Designing a minibinder against a glutaredoxin domain protein

The target is a glutaredoxin domain-containing protein from Blepharisma stoltei.

Target sequence: MIKLFLRNFTHSFEQKQMALSLIESNPVIMFSRTTCPYCMQTKSVFKKMEIQPKIIEVDTEKEGDSIKSALKEITNQPTVPNIFIGGIHVGGYDELSEGLTSGSIQKKLKESKVPFKDIQR

Starting binder sequence: SENMSEEDKEKILKFVEFLKEKLEKLISILMKAKYKHQEKMRELEIEIEKSDGKKKKKIKKKKKKVKRRYERRISKLQKQIKMILKILIALA

Folding the sequences together gives this model.
């Protein structure tokens, strides 16, 4: 009982640290589900901006449950799409859309040295 | 361990559950602290990149202080986690 707990705990902790590393090391990353309509819309936005985000499909990932748990813990956002730019939490599709209108997304992309085509003015 | 009373076994099980819950809470605190630190460091790096002269030196000093405070906090949390893990291993 204790040995099984320790094994599962160690695996879960390592995967949570991996999720943080993915956020830190990828200038644009989105956590997604393959069947999520807002995720599809987010991918379309990035495509129009000529950005190739790192995409983690939590519904097909072996460690998807641990990744979802880590995102909820660090952002309080349990939902997808879940978007980070330059390691800074943006949020979901609504926050991306609002940030494109306000210019805050373009600012984050510039500060992270991500080339992009501006689609909002 | 082999000749423990049922009362002693129950006390140990309750203590193990307490340690498991504390460990989970500490991990959650650690994960949040690590992410918030990454975010703060990125913000400070951006500020440094936009600044010159005295302002740049002041922000670099602030970044150093923030990093030292973070390292102390993480070290304390990691020590608590390691201690709980050692106890659980000993009880396994």
């Amino acid at each position: 009982m204790i040995k099984l707990f320790l094994r599962n705990f160690t695996h879960s902790f390592e995967q949570k640290q991996m999720a943080l590393s993915l956020i830190e090391s990828n200038p644009v990353i989105m956590f997604s589900r393959t069947t999520c309509p807002y995720c599809m819309q987010t991918k379309s936005v990035f495509k129009k901006m000529e950005i190739q985000p790192k995409i983690i499909e939590v519904d097909t990932e072996k460690e998807g449950d641990s990744i979802k748990s880590a995102l909820k813990e660090i952002t309080n956002q349990p939902t997808v799409p879940n978007i980070f730019i330059g390691g800074i939490h943006v949020g979901g599709y609504d926050e991306l859309s609002e940030g494109l209108t306000s210019g805050s997304i373009q600012k984050k992309l510039k500060e992270s040295k991500v080339p992009f085509k501006d689609i909002q003015r | 361990s082999e000749n423990m009373s049922e009362e002693d076994k129950e006390k140990i099980l309750k203590f193990v559950e307490f340690l498991k819950e504390k460990l989970e809470k500490l991990i959650s605190i650690l994960m949040k602290a690590k992410y918030k630190h990454q975010e703060k460091m990125r913000e400070l790096e951006i500020e440094i990149e936009k600044s010159d002269g005295k302002k740049k030196k002041k922000i670099k000093k602030k970044k150093k202080k923030v990093k030292r405070r973070y390292e102390r906090r993480i070290s304390k949390l990691q020590k608590q986690i390691k201690m709980i893990l050692k106890i659980l291993i000993a009880l396994a």

Every structure and outcome here is computed, so each statement about binding is a prediction from a modeled interface and not a measurement.

The first trial makes Y35F and L88R in the starting binder, our initial template. Tyr35, in the binder's first helix, touches target Leu20, Ile74 and Phe84 and hydrogen bonds to the backbone of Gly87 and His89. Binder Leu88, in the second helix, rests against target Ile2, Phe5 and Leu6. The variant ranks far worse, with no reliable placement on the target. Losing a hydroxyl and putting a charge into a hydrophobic patch could each be responsible.

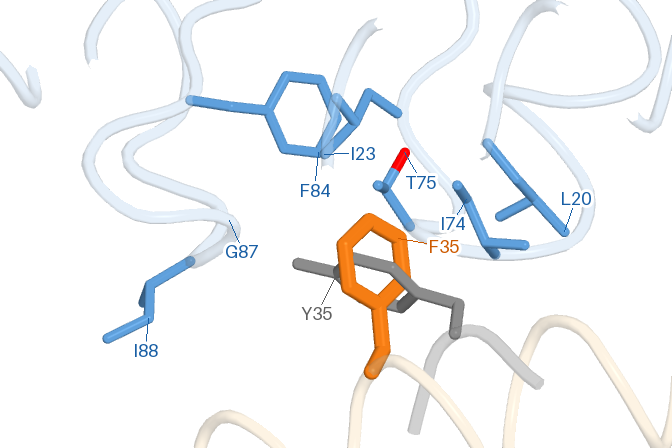
Y35F near target Leu20, Ile74, Phe84 and Gly87, with the old side chain gray, the new one orange and target residues blue. In every panel, a dashed line is a polar contact in that particular model; the text goes by what most predictions agree on, which may be fewer bonds.

Trial 2 pairs I46L with L88E. Binder Ile46 touches target Glu111, and Leu88 covers the patch just described. This is a far poorer predicted binder, again without a dependable bound structure. Both trials put a charge at position 88, which suggests that the patch dislikes either sign, although neither tests that mutation alone.

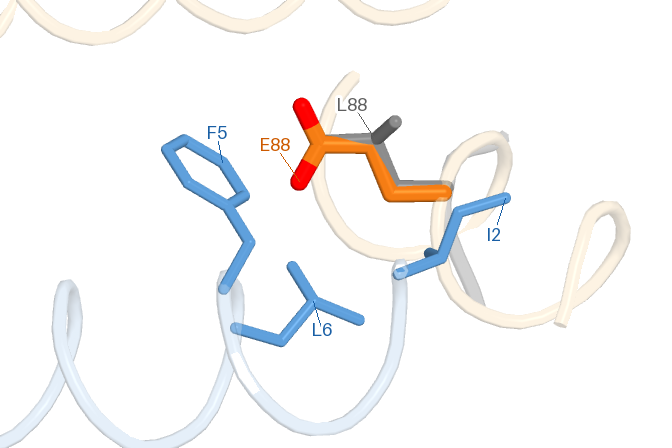
L88E beside target Ile2, Phe5 and Leu6.

Trial 3 combines K20F and M31R in the first helix. Lys20 lies against target Phe5, and Met31 sits among target Lys16, Leu20 and Ile74. The pair ranks far worse, and where it would bind is uncertain. Arginine would bring positive charge near a lysine and into greasy surroundings, but the new ring at position 20 may also contribute.

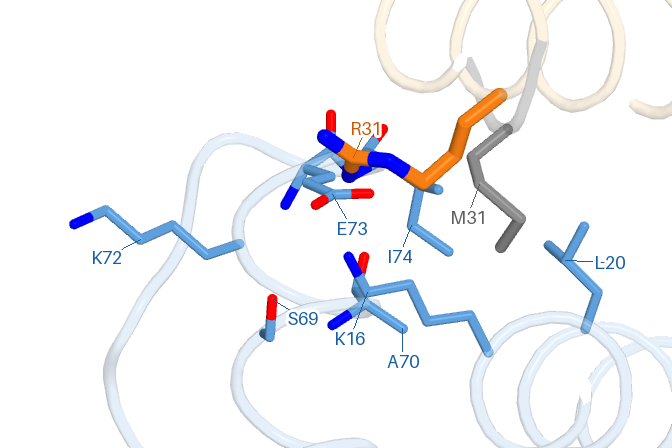
M31R, overlaid on the template, near target Lys16, Leu20, Glu73 and Ile74.

Trial 4 shortens two leucines in the first helix with L23V and L30V. Leu23 touches target Phe5 and Phe9, and Leu30 touches target Phe13. The result is a poorer predicted binder. Val23 keeps its partners, but Val30 has no lasting contact, and binder Arg42 loses a hydrogen bond to the backbone of target Glu111. Valine reaches less far and favors helices less than leucine, and either property could matter.

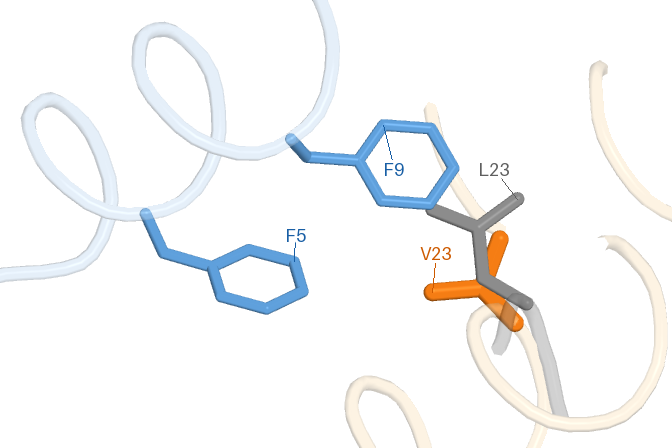
L23V with target Phe5 and Phe9.

Trial 5 is R42K. Farther along the first helix, Arg42 touches target Ile88 and hydrogen bonds to Ser112 and the backbone of Glu111. The ranking is essentially unchanged. Lys42 gives up all of these and touches target Gly86 instead, so the arginine's hydrogen bonds apparently add little. Polar groups at a surface can often bond about as well to water.

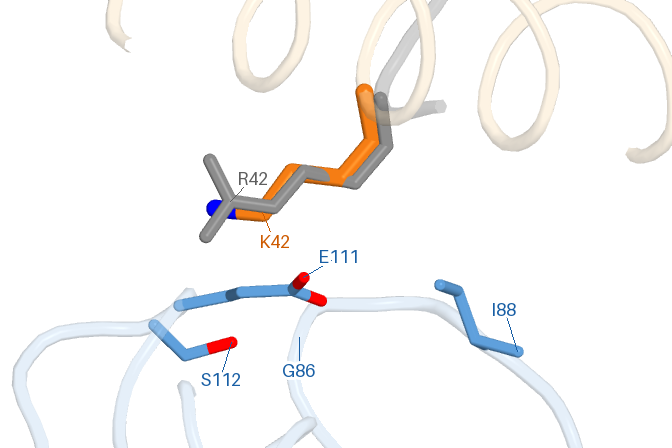
R42K near target Gly86, Ile88, Glu111 and Ser112.

Trial 6 makes L88M, replacing the leucine that lies against target Ile2, Phe5 and Leu6. It ranks about level with the template, which stays. Met88 keeps the same partners, and binder Ser28 now touches target Glu73. A flexible hydrophobic side chain of similar size seems to serve this patch equally well.

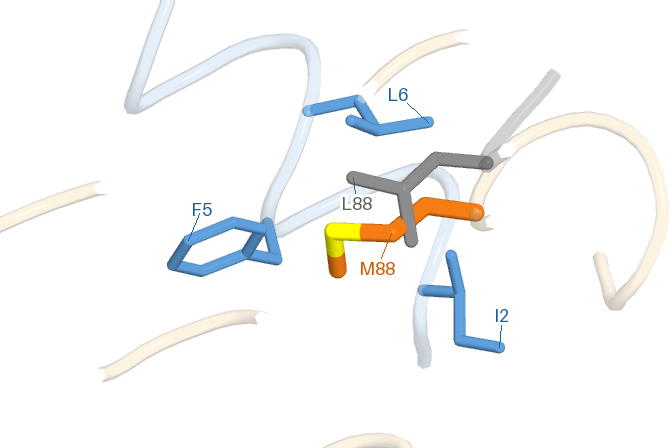
L88M against target Ile2, Phe5 and Leu6.

Trial 7 is Y35I. The tyrosine spans target Leu20, Ile74 and Phe84 and hydrogen bonds to the backbone of Gly87 and His89. With isoleucine, the design ranks worse. Ile35 retains Leu20 and Ile74 but loses Phe84 and the hydrogen bonds. Binder Lys32 also leaves target Glu73, and binder Arg42 leaves target Ile88. Hydrophobicity alone seems insufficient here without the tyrosine's reach or its hydroxyl.

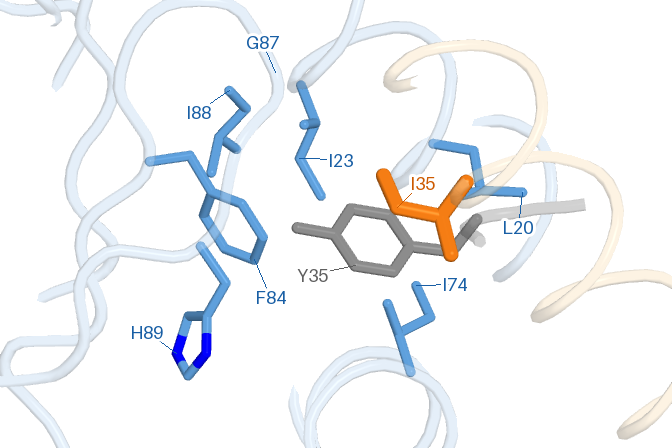
Y35I among target Leu20, Ile74, Phe84, Gly87 and His89.

Trial 8 makes K34Q in the first helix, where Lys34 hydrogen bonds to target Gln17 and touches Leu20. This is a better predicted binder and becomes the template. Gln34 keeps both interactions, while binder Met31 gains target Ala70 and binder Leu88 loses target Ile2. These shifts do not clearly explain the gain. Perhaps a neutral amide is easier than a charged amine to hold beside a leucine.

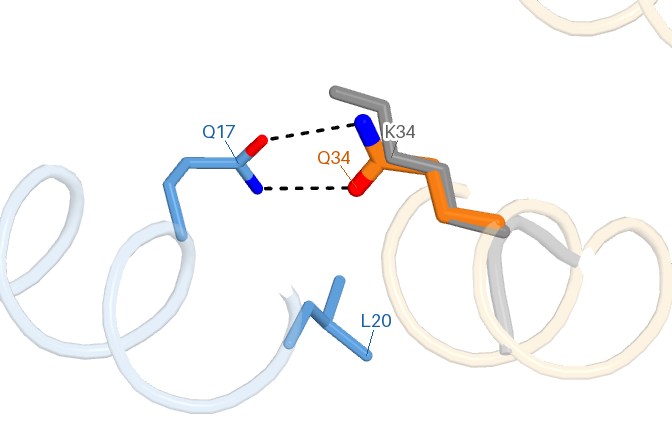
K34Q with target Gln17 and Leu20.

Trial 9 tests L23F on the new template, at the leucine that touches target Phe5 and Phe9. The design ranks far worse, even though Phe23 meets the same rings. Binder Glu24 gains target Phe5 and Leu88 regains Ile2, but binder Leu85 loses target Phe9 and Met31 loses Ala70. The bulkier side chain may disturb how the helices sit, though the contacts hardly explain so large a drop.

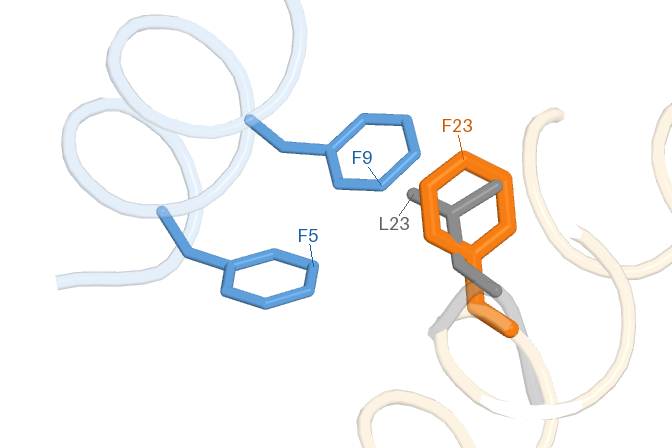
L23F beside target Phe5 and Phe9.

Trial 10 makes A92Y at the binder's last residue, just beyond the second helix, where alanine touches target Ile2 and Lys3. A poorer predicted binder results. Tyr92 has the same partners, so the contacts offer no explanation beyond suggesting that the extra bulk finds no new surface to use.

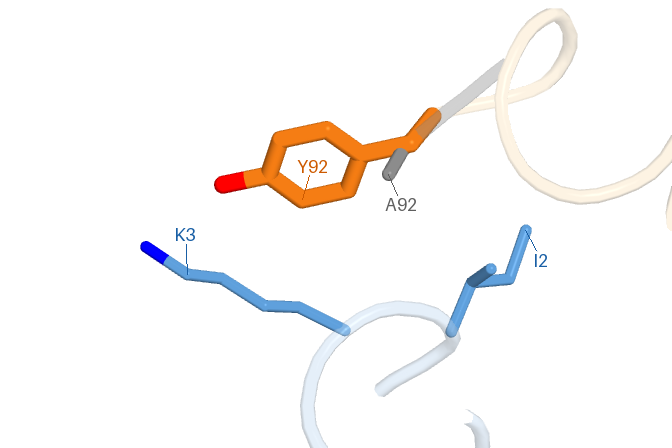
A92Y next to target Ile2 and Lys3.

Trial 11 combines K20L and R42H. Binder Lys20 touches target Phe5, while Arg42 touches target Ile88 and hydrogen bonds to Glu111 and Ser112. Together the mutations rank worse. Leu20 still meets Phe5, and His42 touches Gly86 and Ile88, bonding only to the Gly86 backbone. Since R42K shed the arginine's hydrogen bonds without penalty, their loss is an unconvincing explanation, and either mutation could be the cause.

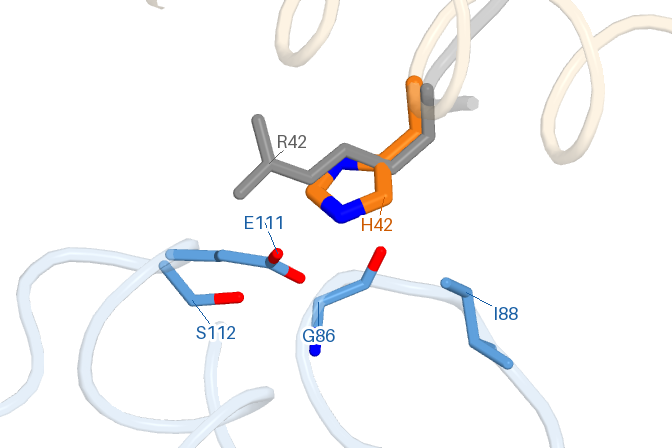
R42H near target Gly86, Ile88, Glu111 and Ser112.

Trial 12 makes M31F and Q38M in the first helix. Met31 touches target Lys16, Leu20, Ala70 and Ile74, and Gln38 touches target Glu24. This variant ranks better, and both mutations join Gln34 in the template. Phe31 keeps the methionine's partners and adds Glu73, while Met38 adds Ile23. Elsewhere, binder Glu24 meets target Phe5, binder Ile27 meets target Lys16, and binder Ser28 hydrogen bonds to target Glu73. Binder Leu30 loses target Phe13, and Tyr35 loses its bond to Gly87. Fuller hydrophobic coverage is the likely benefit, but the credit cannot be divided.

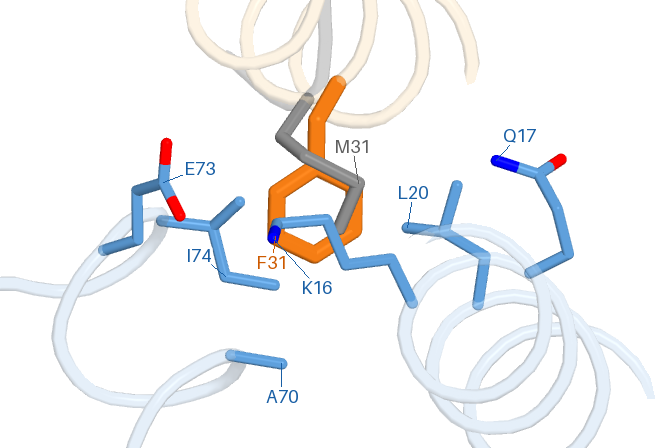
M31F among target Lys16, Leu20, Ala70, Glu73 and Ile74.

Trial 13 pairs K20M with D52G. Binder Lys20 touches target Phe5, while Asp52, in a binder loop, has no persistent target contact. Predicted binding is about the same, and neither mutation is kept. Met20 adds target Ile2, Gly52 stays out of the interface, and binder Ile27 loses target Lys16. The gain and loss may offset each other.

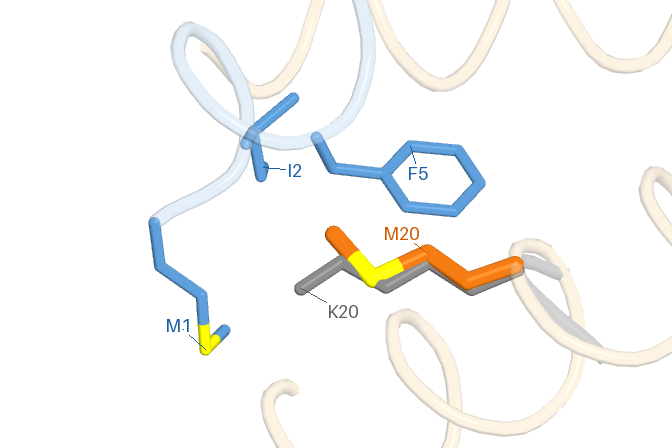
K20M with target Met1, Ile2 and Phe5.

Trial 14 makes K20M alone, again replacing the lysine beside target Phe5. It ranks on a par with the template. Met20 reaches target Met1, Ile2 and Phe5, but binder Ile27 loses target Lys16 and Leu88 loses Ile2. Lysine's hydrocarbon stem may already do what is needed here. The matching result also suggests that D52G mattered little.

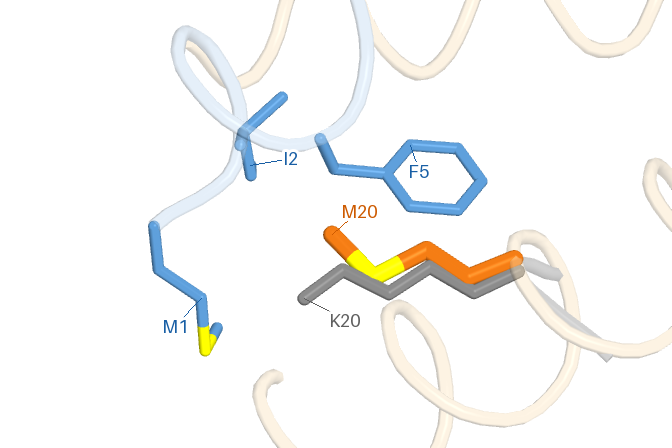
K20M alone, near target Met1, Ile2 and Phe5.

Trial 15 tries R42K on the current template, where Arg42 touches target Gly86 and Ile88 and hydrogen bonds to Ser112 and the Glu111 backbone. There is no real change in rank, and arginine stays. Lys42 only grazes Gly86, while binder Tyr35 recovers its bond to the backbone of target Gly87. Once more, a well-connected residue appears to be replaceable.

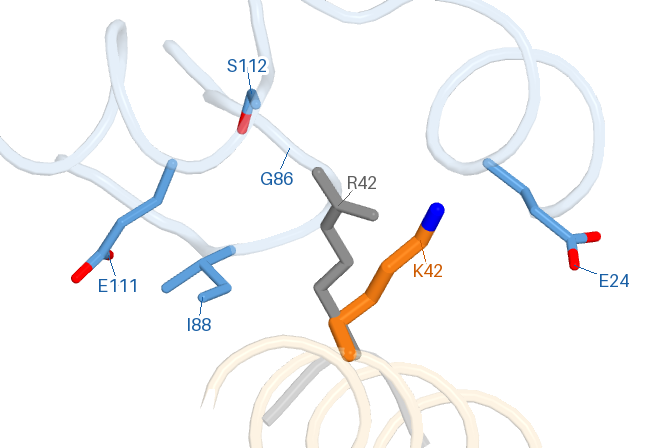
R42K with target Glu24, Gly86, Ile88, Glu111 and Ser112.

Trial 16 is Y35V. Tyr35 currently touches target Leu20, Ile74 and Phe84 and hydrogen bonds to the His89 backbone. Valine gives a far poorer predicted binder. It reaches only Ile74, while binder Ile27 loses target Lys16 and binder Lys32 loses target Glu73. As with isoleucine, a short branched side chain probably leaves this site underfilled and its backbone without a bonding partner.

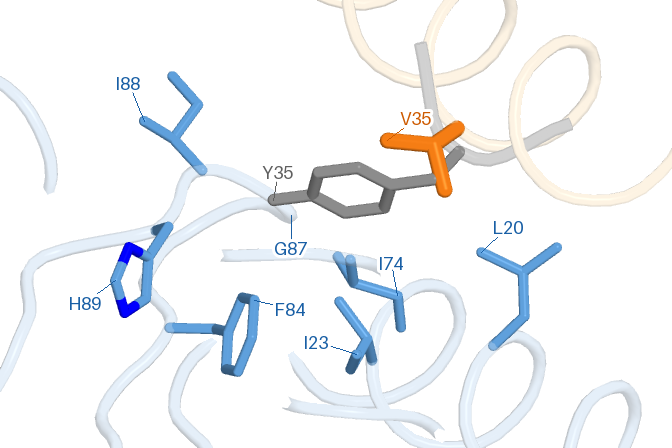
Y35V among target Leu20, Ile74, Phe84 and His89.

Trial 17 makes V16I, early in the first helix, where Val16 touches target Ile2. The ranking holds steady and the template is retained. Ile16 has the same partner, so its extra carbon seems to be tolerated without adding anything useful.

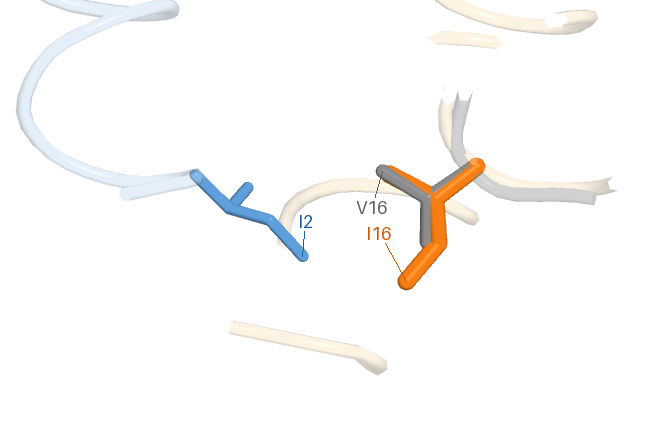
V16I beside target Ile2.

Trial 18 makes F31M and Q34K, restoring two starting residues while keeping Met38. Phe31 touches target Lys16, Leu20, Ala70, Glu73 and Ile74, and Gln34 touches target Leu20 and bonds to Gln17. The variant ranks worse. Lys34 keeps the glutamine's interactions, but Met31 holds only Lys16 and Leu20, and the contacts gained by binder Glu24, Ile27 and Ser28 in trial 12 disappear. Binder Leu30 regains target Phe13, Tyr35 bonds to target Gly87 again, and Met38 touches Gly87, evidently without compensating. The result fits a useful role for Phe31, but losing Gln34, which helped on its own, could also explain it.

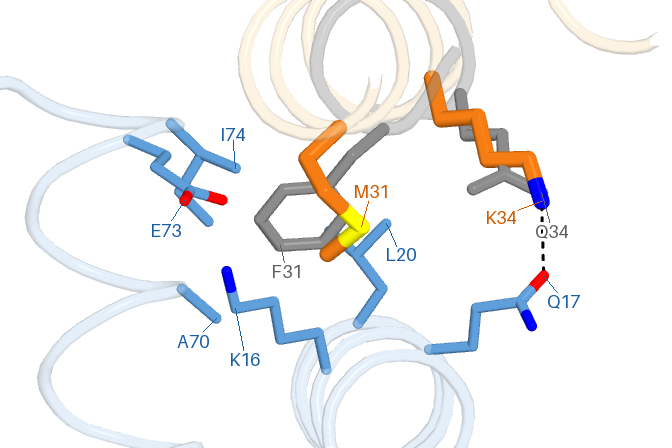
F31M and Q34K near target Lys16, Gln17, Leu20, Ala70, Glu73 and Ile74.

The best design is therefore the template from trial 12, carrying M31F, K34Q and Q38M. It is a better predicted binder than the start, and its interface is modeled with confidence.

Final binder sequence: SENMSEEDKEKILKFVEFLKEKLEKLISILFKAQYKHMEKMRELEIEIEKSDGKKKKKIKKKKKKVKRRYERRISKLQKQIKMILKILIALA

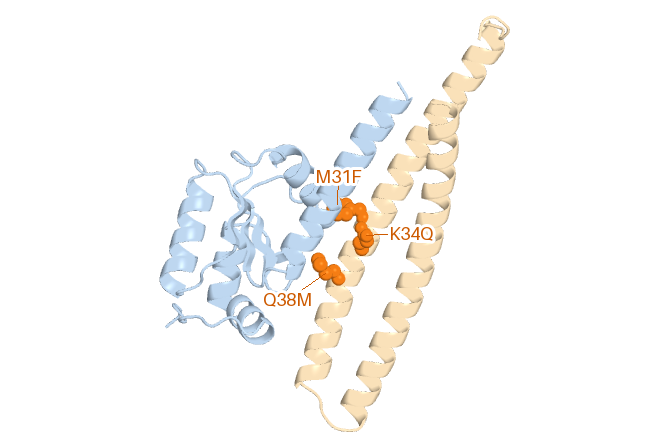
The final complex, with the target pale blue, the binder pale orange and the side chains that differ from the start as orange spheres.

For this target, the predictions favor a binder that covers two largely hydrophobic regions. Around target Leu20, Ile74 and Phe84, they favor tyrosine at binder position 35, whose ring and hydroxyl combine packing with a backbone hydrogen bond. Beside it they favor neutral glutamine at 34, facing target Gln17, and the combination of phenylalanine at 31 and methionine at 38. Along target Ile2, Phe5, Leu6 and Phe9, they favor medium-sized hydrophobic side chains: leucine at binder position 23, and leucine or methionine at 88.

There is more latitude at binder position 16 (valine or isoleucine), 20 (lysine or methionine) and 42 (arginine or lysine). The predictions argue against short branched residues at 35, phenylalanine at 23 and tyrosine at 92. They also caution against charges at 31 and 88 and against shortening the leucines at 23 and 30, although that evidence comes only from paired mutations.